The target was a putative pterin-4-alpha-carbinolamine dehydratase from a Rhodothermaceae bacterium.

Target sequence (residues unprefixed): MNRDPLDQKTLNDALASLQNWEFRNDRLTRTFKFADFREAVAFIVRIGFCADHLDHHPILYNVYNQVSIELTTHSAGNRVSQMDVLLAQAIDKVFGK

Starting antibody Fv (heavy chain H: and light chain L:, each numbered sequentially): VH: QVQLVQSGGGLVKPGGSLRLSCAASGFDFNFIYMSWIRQAPGKGLEWVSDINWFRDDKEYADFVKGRLTISRDNVKNSMYLHMNSLRVEDTAVYYCARTSSSDSVWGQGTLVTVSA VL: EIVMTQSPGTLSLSPGETATLSCRASQMVVDQLLAWYQQRRGQAPRLLIYGASKRATDTPDRFRGSGSGTDFILTISRLEPEDFAVYYCQYSFNSPQTFGQGTKLEIK

Co-folded model of the target and the binder:
Amino acid sequence: MNRDPLDQKTLNDALASLQNWEFRNDRLTRTFKFADFREAVAFIVRIGFCADHLDHHPILYNVYNQVSIELTTHSAGNRVSQMDVLLAQAIDKVFGK
Amino acid sequence: QVQLVQSGGGLVKPGGSLRLSCAASGFDFNFIYMSWIRQAPGKGLEWVSDINWFRDDKEYADFVKGRLTISRDNVKNSMYLHMNSLRVEDTAVYYCARTSSSDSVWGQGTLVTVSA
Amino acid sequence: EIVMTQSPGTLSLSPGETATLSCRASQMVVDQLLAWYQQRRGQAPRLLIYGASKRATDTPDRFRGSGSGTDFILTISRLEPEDFAVYYCQYSFNSPQTFGQGTKLEIK
């Protein structure tokens, strides 16, 4: 089940490939900065399509030109699962890095 | 560049209280997690507390639980450590820090001395 | 709880030499969450190495992290005067964050 908590080795491998994401307290986090507010909002809309496609949705926080994203899996007891890794990868592709 | 500027330390008697402040400055403030870390004179680094900046989730080391509380003010881009029922063993330099897996920003440290 | 044990406690060397600092975890850790910090006298700590082996911004290439699992090494080649400081390893999976007790690198 892709929503099961990752074991240590799988988590280690995932973090090695997600170098711009941070793991802390059972969450993957990344903050994105844009030129202005409208670019930040456009990014939020674009990742919304990725989240709906995966049926897996992030915590989103936006202040002006910054978007902070936290990924965790509620059904895994609020721990990181493969779905969080897949969504992080999809978000990185939308951002372009 | 983000900088963390600390204030609020000093000398206090056992059982006393202090509030430590940590203000972020710069053009860009994108921290999700902030920490308090302390260092007793001549000793190593010891984690005290964390806060998730946006969700206000807080964690504390067992040795300070119930006596110290962390808080934040997102408008002022500031974090505080409210210290109560202080003991002599709480004497240390207290650092605020953003400690991520790939980057860290530390304040300059604030000395707290607890002495009869 | 994971304990990080550093050795040696103190290492006395001369500029130009190579330092080898050890950090051992009490159980297997996630390598990507293992870090090394430097603290010069009178200063706040600064991040040197993250993910066990990746150099942080502004870390000179003479600093090299290696190891995995339970055993981690910081190697400092061609020691400069400013490298004589205290070094901490740190593991930050969940709260609490765990620091080693430190290795002091001092001039012989």

All structures and outcomes described here were predicted computationally, and none was measured experimentally.

## Variant 1: H:N52H

H:Asn52, in CDR-H2, formed a hydrogen bond with Glu70 on a target strand. Replacing it with histidine left predicted affinity about the same, and the starting design remained the parent sequence. The histidine kept the bond and lay against Tyr61 and Glu70, as did the neighbouring H:Trp53. Either side chain can donate a hydrogen bond, which probably made them interchangeable.

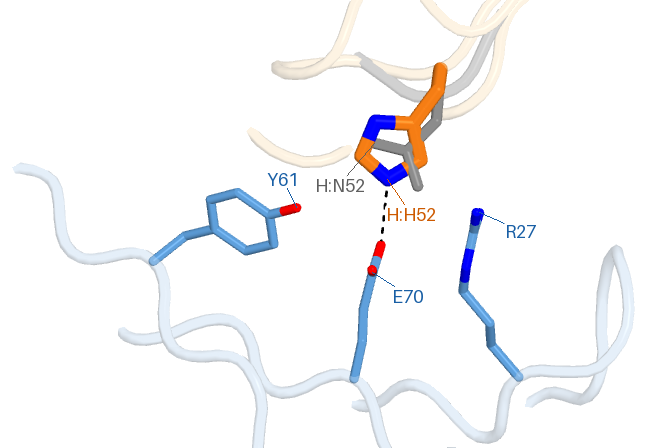
H:N52H near Arg27, Tyr61 and Glu70, with the old side chain in gray, the new one in orange and target residues in blue. Throughout, dashed lines are the polar contacts of just the one model drawn; the discussion ignores those that don't recur across predictions.

## Variant 2: H:D50P

H:Asp50 of CDR-H2, which formed a salt bridge with Arg24, was changed to proline. Computed binding went down sharply, and the substitution was discarded. The variant could not be placed reliably on the target. Proline removed the charge that complemented Arg24 and may also have distorted the binder's backbone.

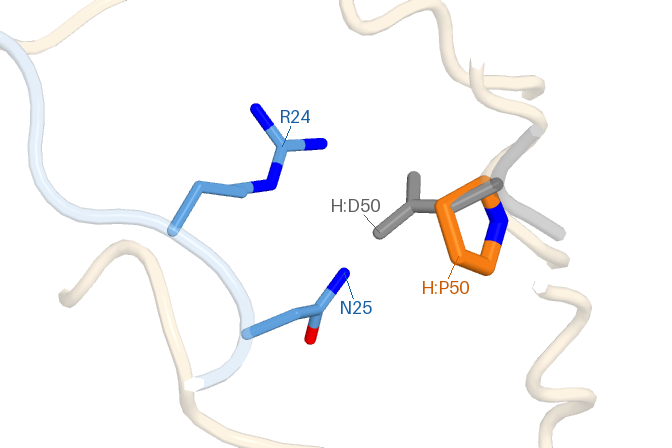
H:D50P overlaid on the parent pose, with Arg24 and Asn25.

## Variant 3: H:F54M

Methionine replaced H:Phe54, a CDR-H2 residue resting against Tyr61 and Ser68. Predicted affinity was essentially unchanged, so the parent sequence stood. Methionine retained only the Tyr61 contact, which H:Trp53 now shared, while H:Asn52 and H:Arg55 lost their bonds to Glu70. H:Arg55 also moved away from the like-charged Arg27, so gains and losses may have cancelled.

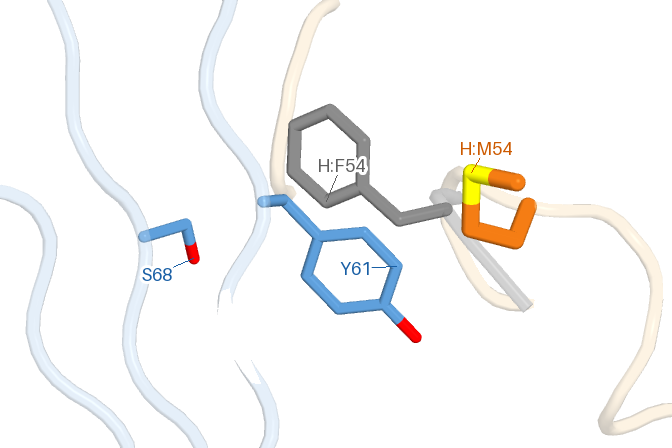
H:F54M beside Tyr61 and Ser68.

## Variant 4: H:N30G, H:Y33V and H:T99S

In CDR-H1, H:Asn30 contacted Thr31 and H:Tyr33 lay against Arg24, which H:Thr99 only grazed. With all three made smaller, predicted affinity was far lower, and the set was rejected. No dependable binding mode emerged. Loss of the aromatic ring beside Arg24 was a plausible cause, as was added flexibility from glycine, but this variant could not separate them.

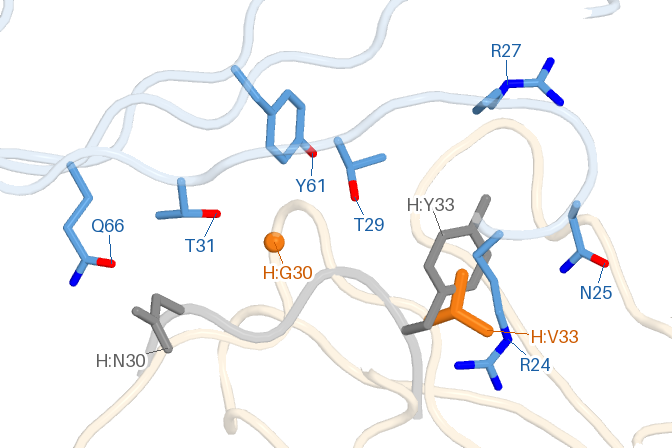
H:N30G and H:Y33V overlaid on the parent pose, with target residues including Arg24, Asn25 and Thr31.

## Variant 5: H:F54I

H:Phe54, the ring against Tyr61 and Ser68, was next exchanged for isoleucine. Computed binding held roughly steady, and phenylalanine stayed. Isoleucine touched Tyr61 but not Ser68, and H:Tyr33 gained a hydrogen bond to the Arg24 backbone. Together with the methionine result, this suggested that a nonpolar side chain reaching Tyr61 sufficed without being aromatic.

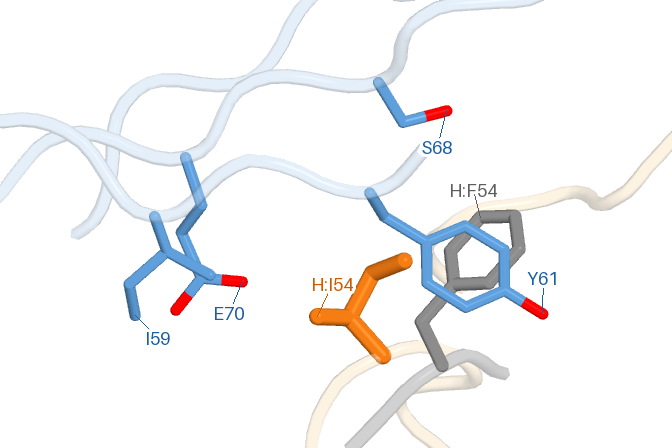
H:F54I among Ile59, Tyr61, Ser68 and Glu70.

## Variant 6: L:F93P

L:Phe93, in CDR-L3, bridged Leu11 on the target helix and Phe23 on a strand. Proline at this position made predicted affinity much lower and was not kept. The arrangement of the complex became uncertain. Proline probably could not cover Phe23 as the aromatic ring had, and its constrained backbone may have reshaped the loop.

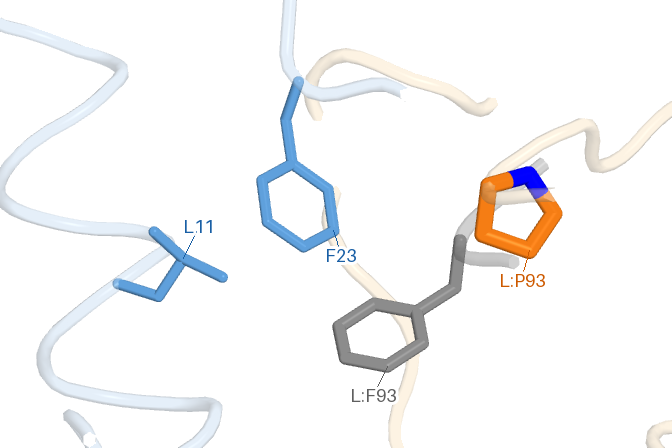
L:F93P with Leu11 and Phe23.

## Variant 7: L:Q97L

Leucine was substituted for L:Gln97, a CDR-L3 residue in marginal contact with Arg24. Computed binding went up substantially, and this variant became the parent sequence. Leucine settled against Arg24, with new hydrogen bonds from L:Ser95 to Arg24 and from H:Tyr33 to Asn25. The bonds from H:Asn52 to Glu70 and from L:Asn94 to Asp26 disappeared. Arginine has a long aliphatic stem, and a nonpolar neighbour probably seated it better among its polar partners.

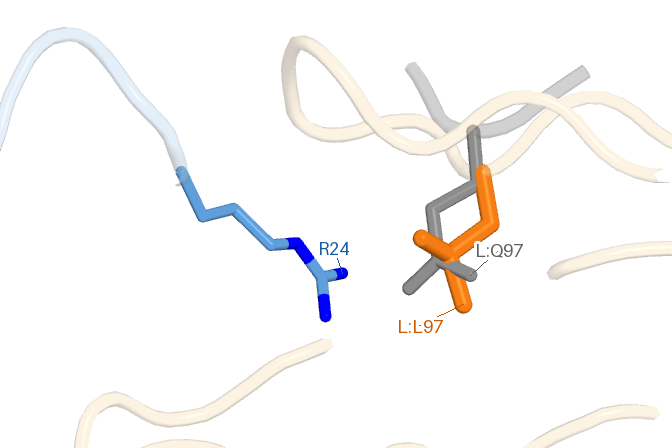
L:Q97L next to Arg24.

## Variant 8: H:T99S

H:Thr99, at the base of CDR-H3 and only just reaching Arg24, was changed to serine on its own. There was no appreciable shift in predicted affinity, and threonine was retained. Serine made the same faint contact, so the methyl group seemed dispensable. This pointed to the CDR-H1 substitutions as the likelier problem in variant 4, although the parent sequence differed.

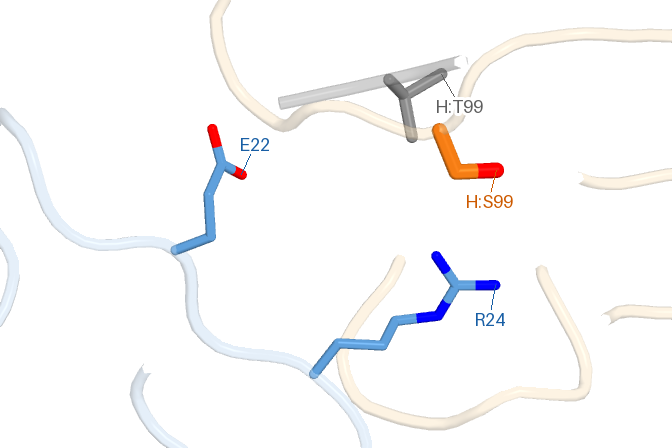
H:T99S near Glu22 and Arg24.

## Variant 9: L:D31P

L:Asp31 of CDR-L1 hydrogen-bonded through its backbone to Asn12 on the target helix. On its replacement by proline, computed binding went down steeply, leaving the parent sequence in place. The prediction gave no trustworthy pose. Proline lacks an amide hydrogen and restricts backbone angles, either of which could have disrupted the loop's fit to Asn12.

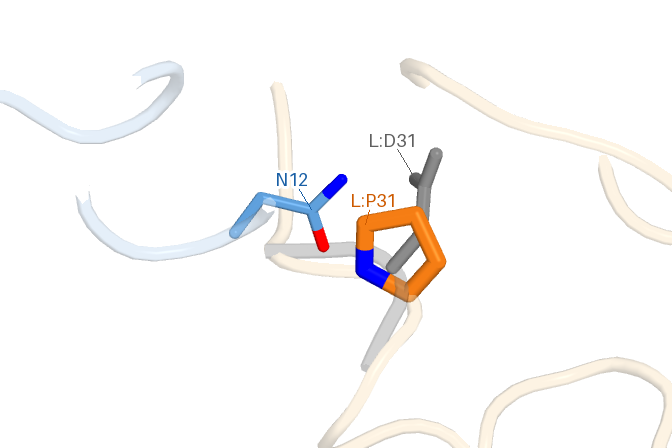
L:D31P overlaid on the parent pose, with Asn12.

## Variant 10: L:S95N

Asparagine took the place of L:Ser95, whose side chain in CDR-L3 hydrogen-bonded to Arg24 and Asn25 and whose backbone also bonded to Asn25. Predicted affinity was lower, and serine was kept. Only the backbone bond survived. The longer amide apparently could not reproduce the geometry of the short hydroxyl, despite being polar too.

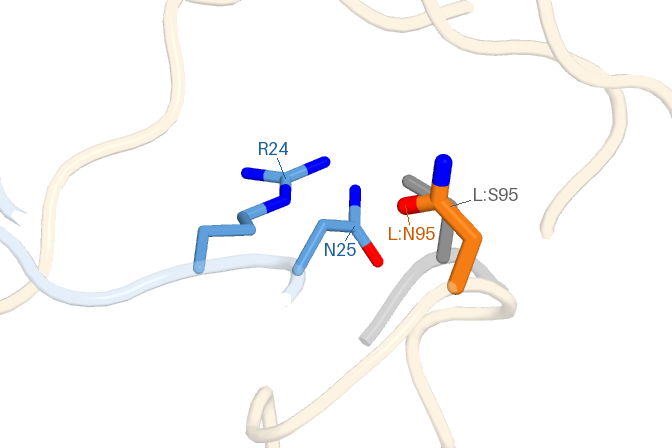
L:S95N with Arg24 and Asn25.

## Variant 11: L:F93Y

L:Phe93 contacted Leu11 and Phe23 and shared a main-chain hydrogen bond with Asn25. With tyrosine there, computed binding went up, and the substitution entered the parent sequence. Tyrosine gave up Leu11, preserved the Phe23 and Asn25 interactions, and added a hydrogen bond to Asp26. The gain probably came from supplying a donor for this acidic loop residue while keeping the ring.

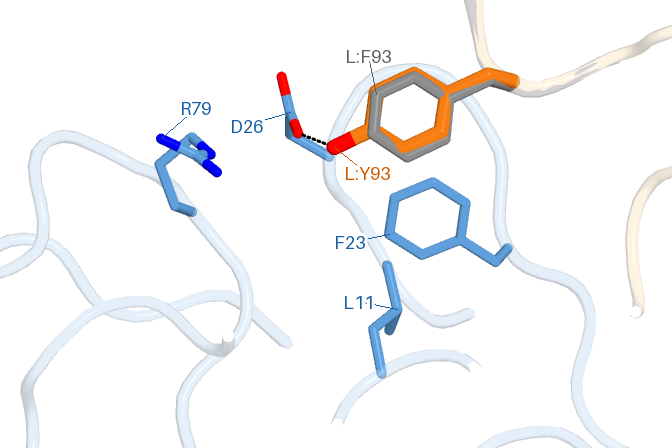
L:F93Y surrounded by Leu11, Phe23, Asp26 and Arg79.

## Variant 12: H:T99R

H:Thr99, which by now hydrogen-bonded to Arg24, was replaced with arginine. The result was a far lower predicted affinity, and the variant was dropped. No well-defined complex was obtained. Since serine had been tolerated, the likely difficulty was a bulky positive side chain crowding and repelling Arg24.

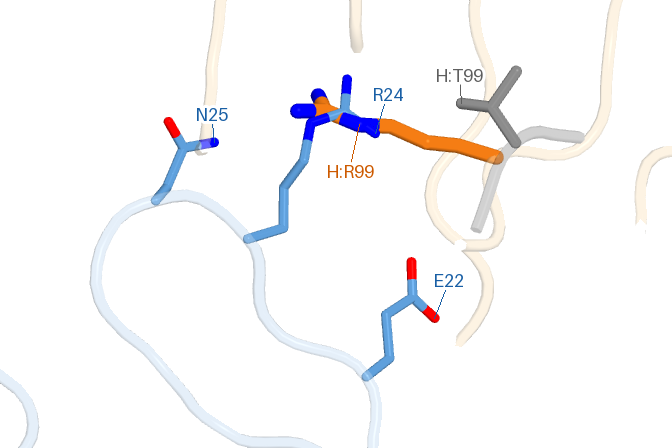
H:T99R overlaid on the parent pose, with Glu22, Arg24 and Asn25.

## Variant 13: H:W53Q, H:S101L and H:S102R

H:Trp53 of CDR-H2 had no persistent target contact. In CDR-H3, H:Ser101 brushed Trp21 and Glu22, and H:Ser102 brushed Gln19. Predicted affinity was higher for the combination, and all three substitutions were carried forward.

H:Leu101 lay against Glu22 and Phe23 and made a backbone hydrogen bond to Glu22. H:Arg102 rested on Gln19 and bonded to the backbone of Leu15, Leu18, Gln19 and Trp21, where carbonyls at and beyond the helix end would suit a guanidinium group. H:Gln53 remained unengaged, so the CDR-H3 pair probably mattered most, though no substitution was tested alone.

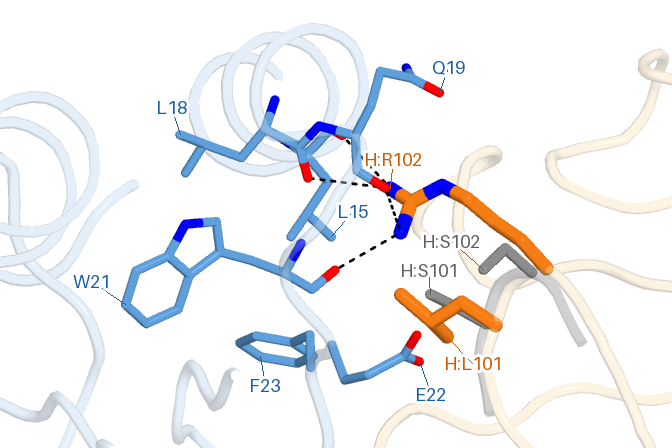
H:S101L and H:S102R with Leu15, Leu18, Gln19, Trp21, Glu22 and Phe23.

## Variant 14: H:D28Y, H:R55K and L:L97G

H:Asp28 of CDR-H1 lightly touched Gln66, H:Arg55 formed a salt bridge with Glu70 close to Arg27, and L:Leu97 lay against Arg24. Computed binding went down markedly when all three were changed, and none of the substitutions was adopted. H:Tyr28 reached Val63 and Gln66, but neither H:Lys55 nor L:Gly97 held a lasting contact, and H:Tyr33 lost its bond to Asn25. Given variant 7, uncovering Arg24 was a likely contributor, although the lost salt bridge may also have counted.

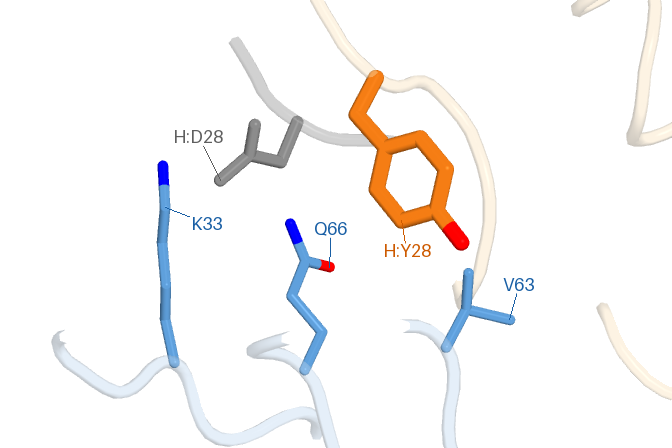
H:D28Y near Lys33, Val63 and Gln66.

## Variant 15: H:R102P

Proline replaced H:Arg102, which bonded to the target backbone at Leu15, Leu18, Gln19 and Trp21. This gave a lower predicted affinity, so arginine stayed. Proline made no sustained contact, and H:Leu101 lost Glu22 and Phe23, although H:Ser100 gained a bond to Glu22. The result supported a role for the arginine, but a change in loop shape could explain part of it.

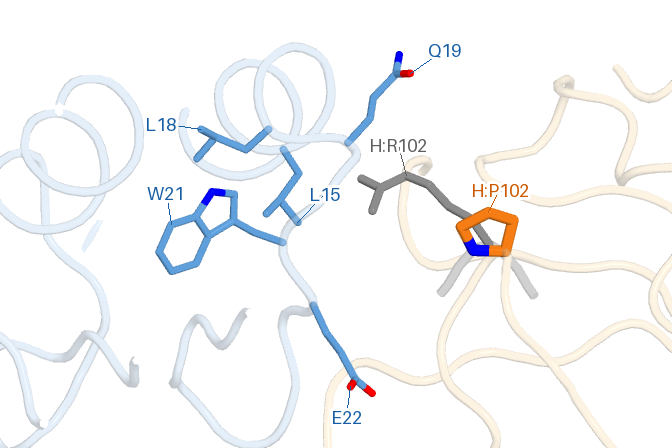
H:R102P with Leu15, Leu18, Gln19, Trp21 and Glu22.

## Variant 16: H:D28T, L:Y93Q and L:S95H

H:Asp28 skimmed Gln66, L:Tyr93 engaged Phe23, Asn25 and Asp26, and L:Ser95 bonded to Asn25 through both side chain and backbone. Predicted affinity was much lower after the triple substitution, and the parent sequence was retained.

H:Thr28 remained peripheral. L:Gln93 still touched Phe23 but lost the side-chain bond to Asp26, and its main-chain bond moved from Asn25 to Asp26. L:His95 contacted and bonded to Asn25 but lacked the backbone bond, and H:Arg102 released Leu15 and Leu18. A shift in how CDR-L3 met the target loop was a plausible cause, though not attributable to one substitution.

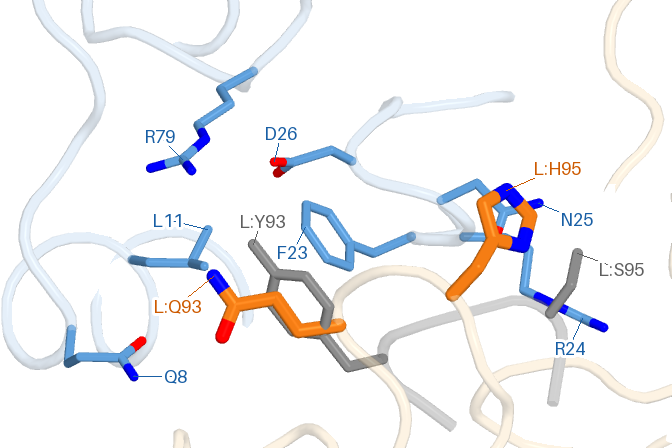
L:Y93Q and L:S95H with target residues including Phe23, Arg24, Asn25 and Asp26.

## Final design and target preferences

The best design was variant 13, carrying H:W53Q, H:S101L, H:S102R, L:F93Y and L:Q97L. Its interface was modelled with confidence, and its predicted affinity was far higher than that of the starting design.

Final sequence: VH: QVQLVQSGGGLVKPGGSLRLSCAASGFDFNFIYMSWIRQAPGKGLEWVSDINQFRDDKEYADFVKGRLTISRDNVKNSMYLHMNSLRVEDTAVYYCARTSLRDSVWGQGTLVTVSA VL: EIVMTQSPGTLSLSPGETATLSCRASQMVVDQLLAWYQQRRGQAPRLLIYGASKRATDTPDRFRGSGSGTDFILTISRLEPEDFAVYYCQYSYNSPLTFGQGTKLEIK

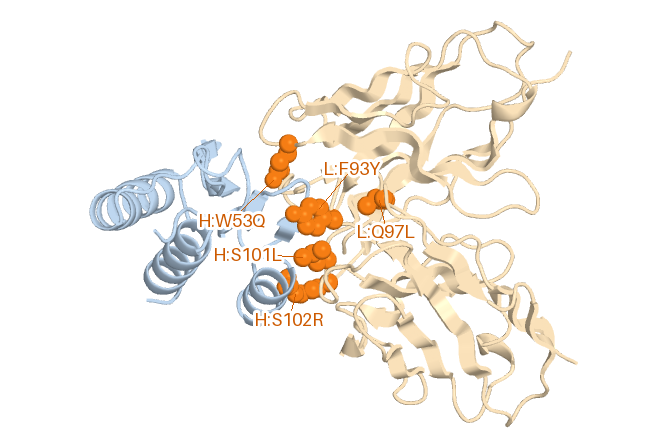
The final complex, with the target in pale blue, the binder in pale orange and side chains that differ from the start as orange spheres.

The predictions favored enclosing Arg24 with an acidic partner at H:50, a nonpolar side chain at L:97 and a small hydroxyl residue at H:99, alongside the ring of H:Tyr33. At the adjoining Phe23, Asn25 and Asp26, they favored an aromatic hydrogen-bond donor at L:93 and a compact serine at L:95. CDR-L1 held the helix at Gln8 and Asn12 through backbone bonds, and CDR-H3 did best with leucine at H:101 against Glu22 and Phe23 together with arginine at H:102 reaching the helix end. The patch around Tyr61 and Glu70 was more permissive, accepting histidine at H:52 and methionine or isoleucine at H:54.

The predictions disfavored proline at H:50, H:102, L:31 and L:93, a bulky positive residue at H:99, a larger side chain at L:95, and combinations that stripped side-chain cover from Arg24.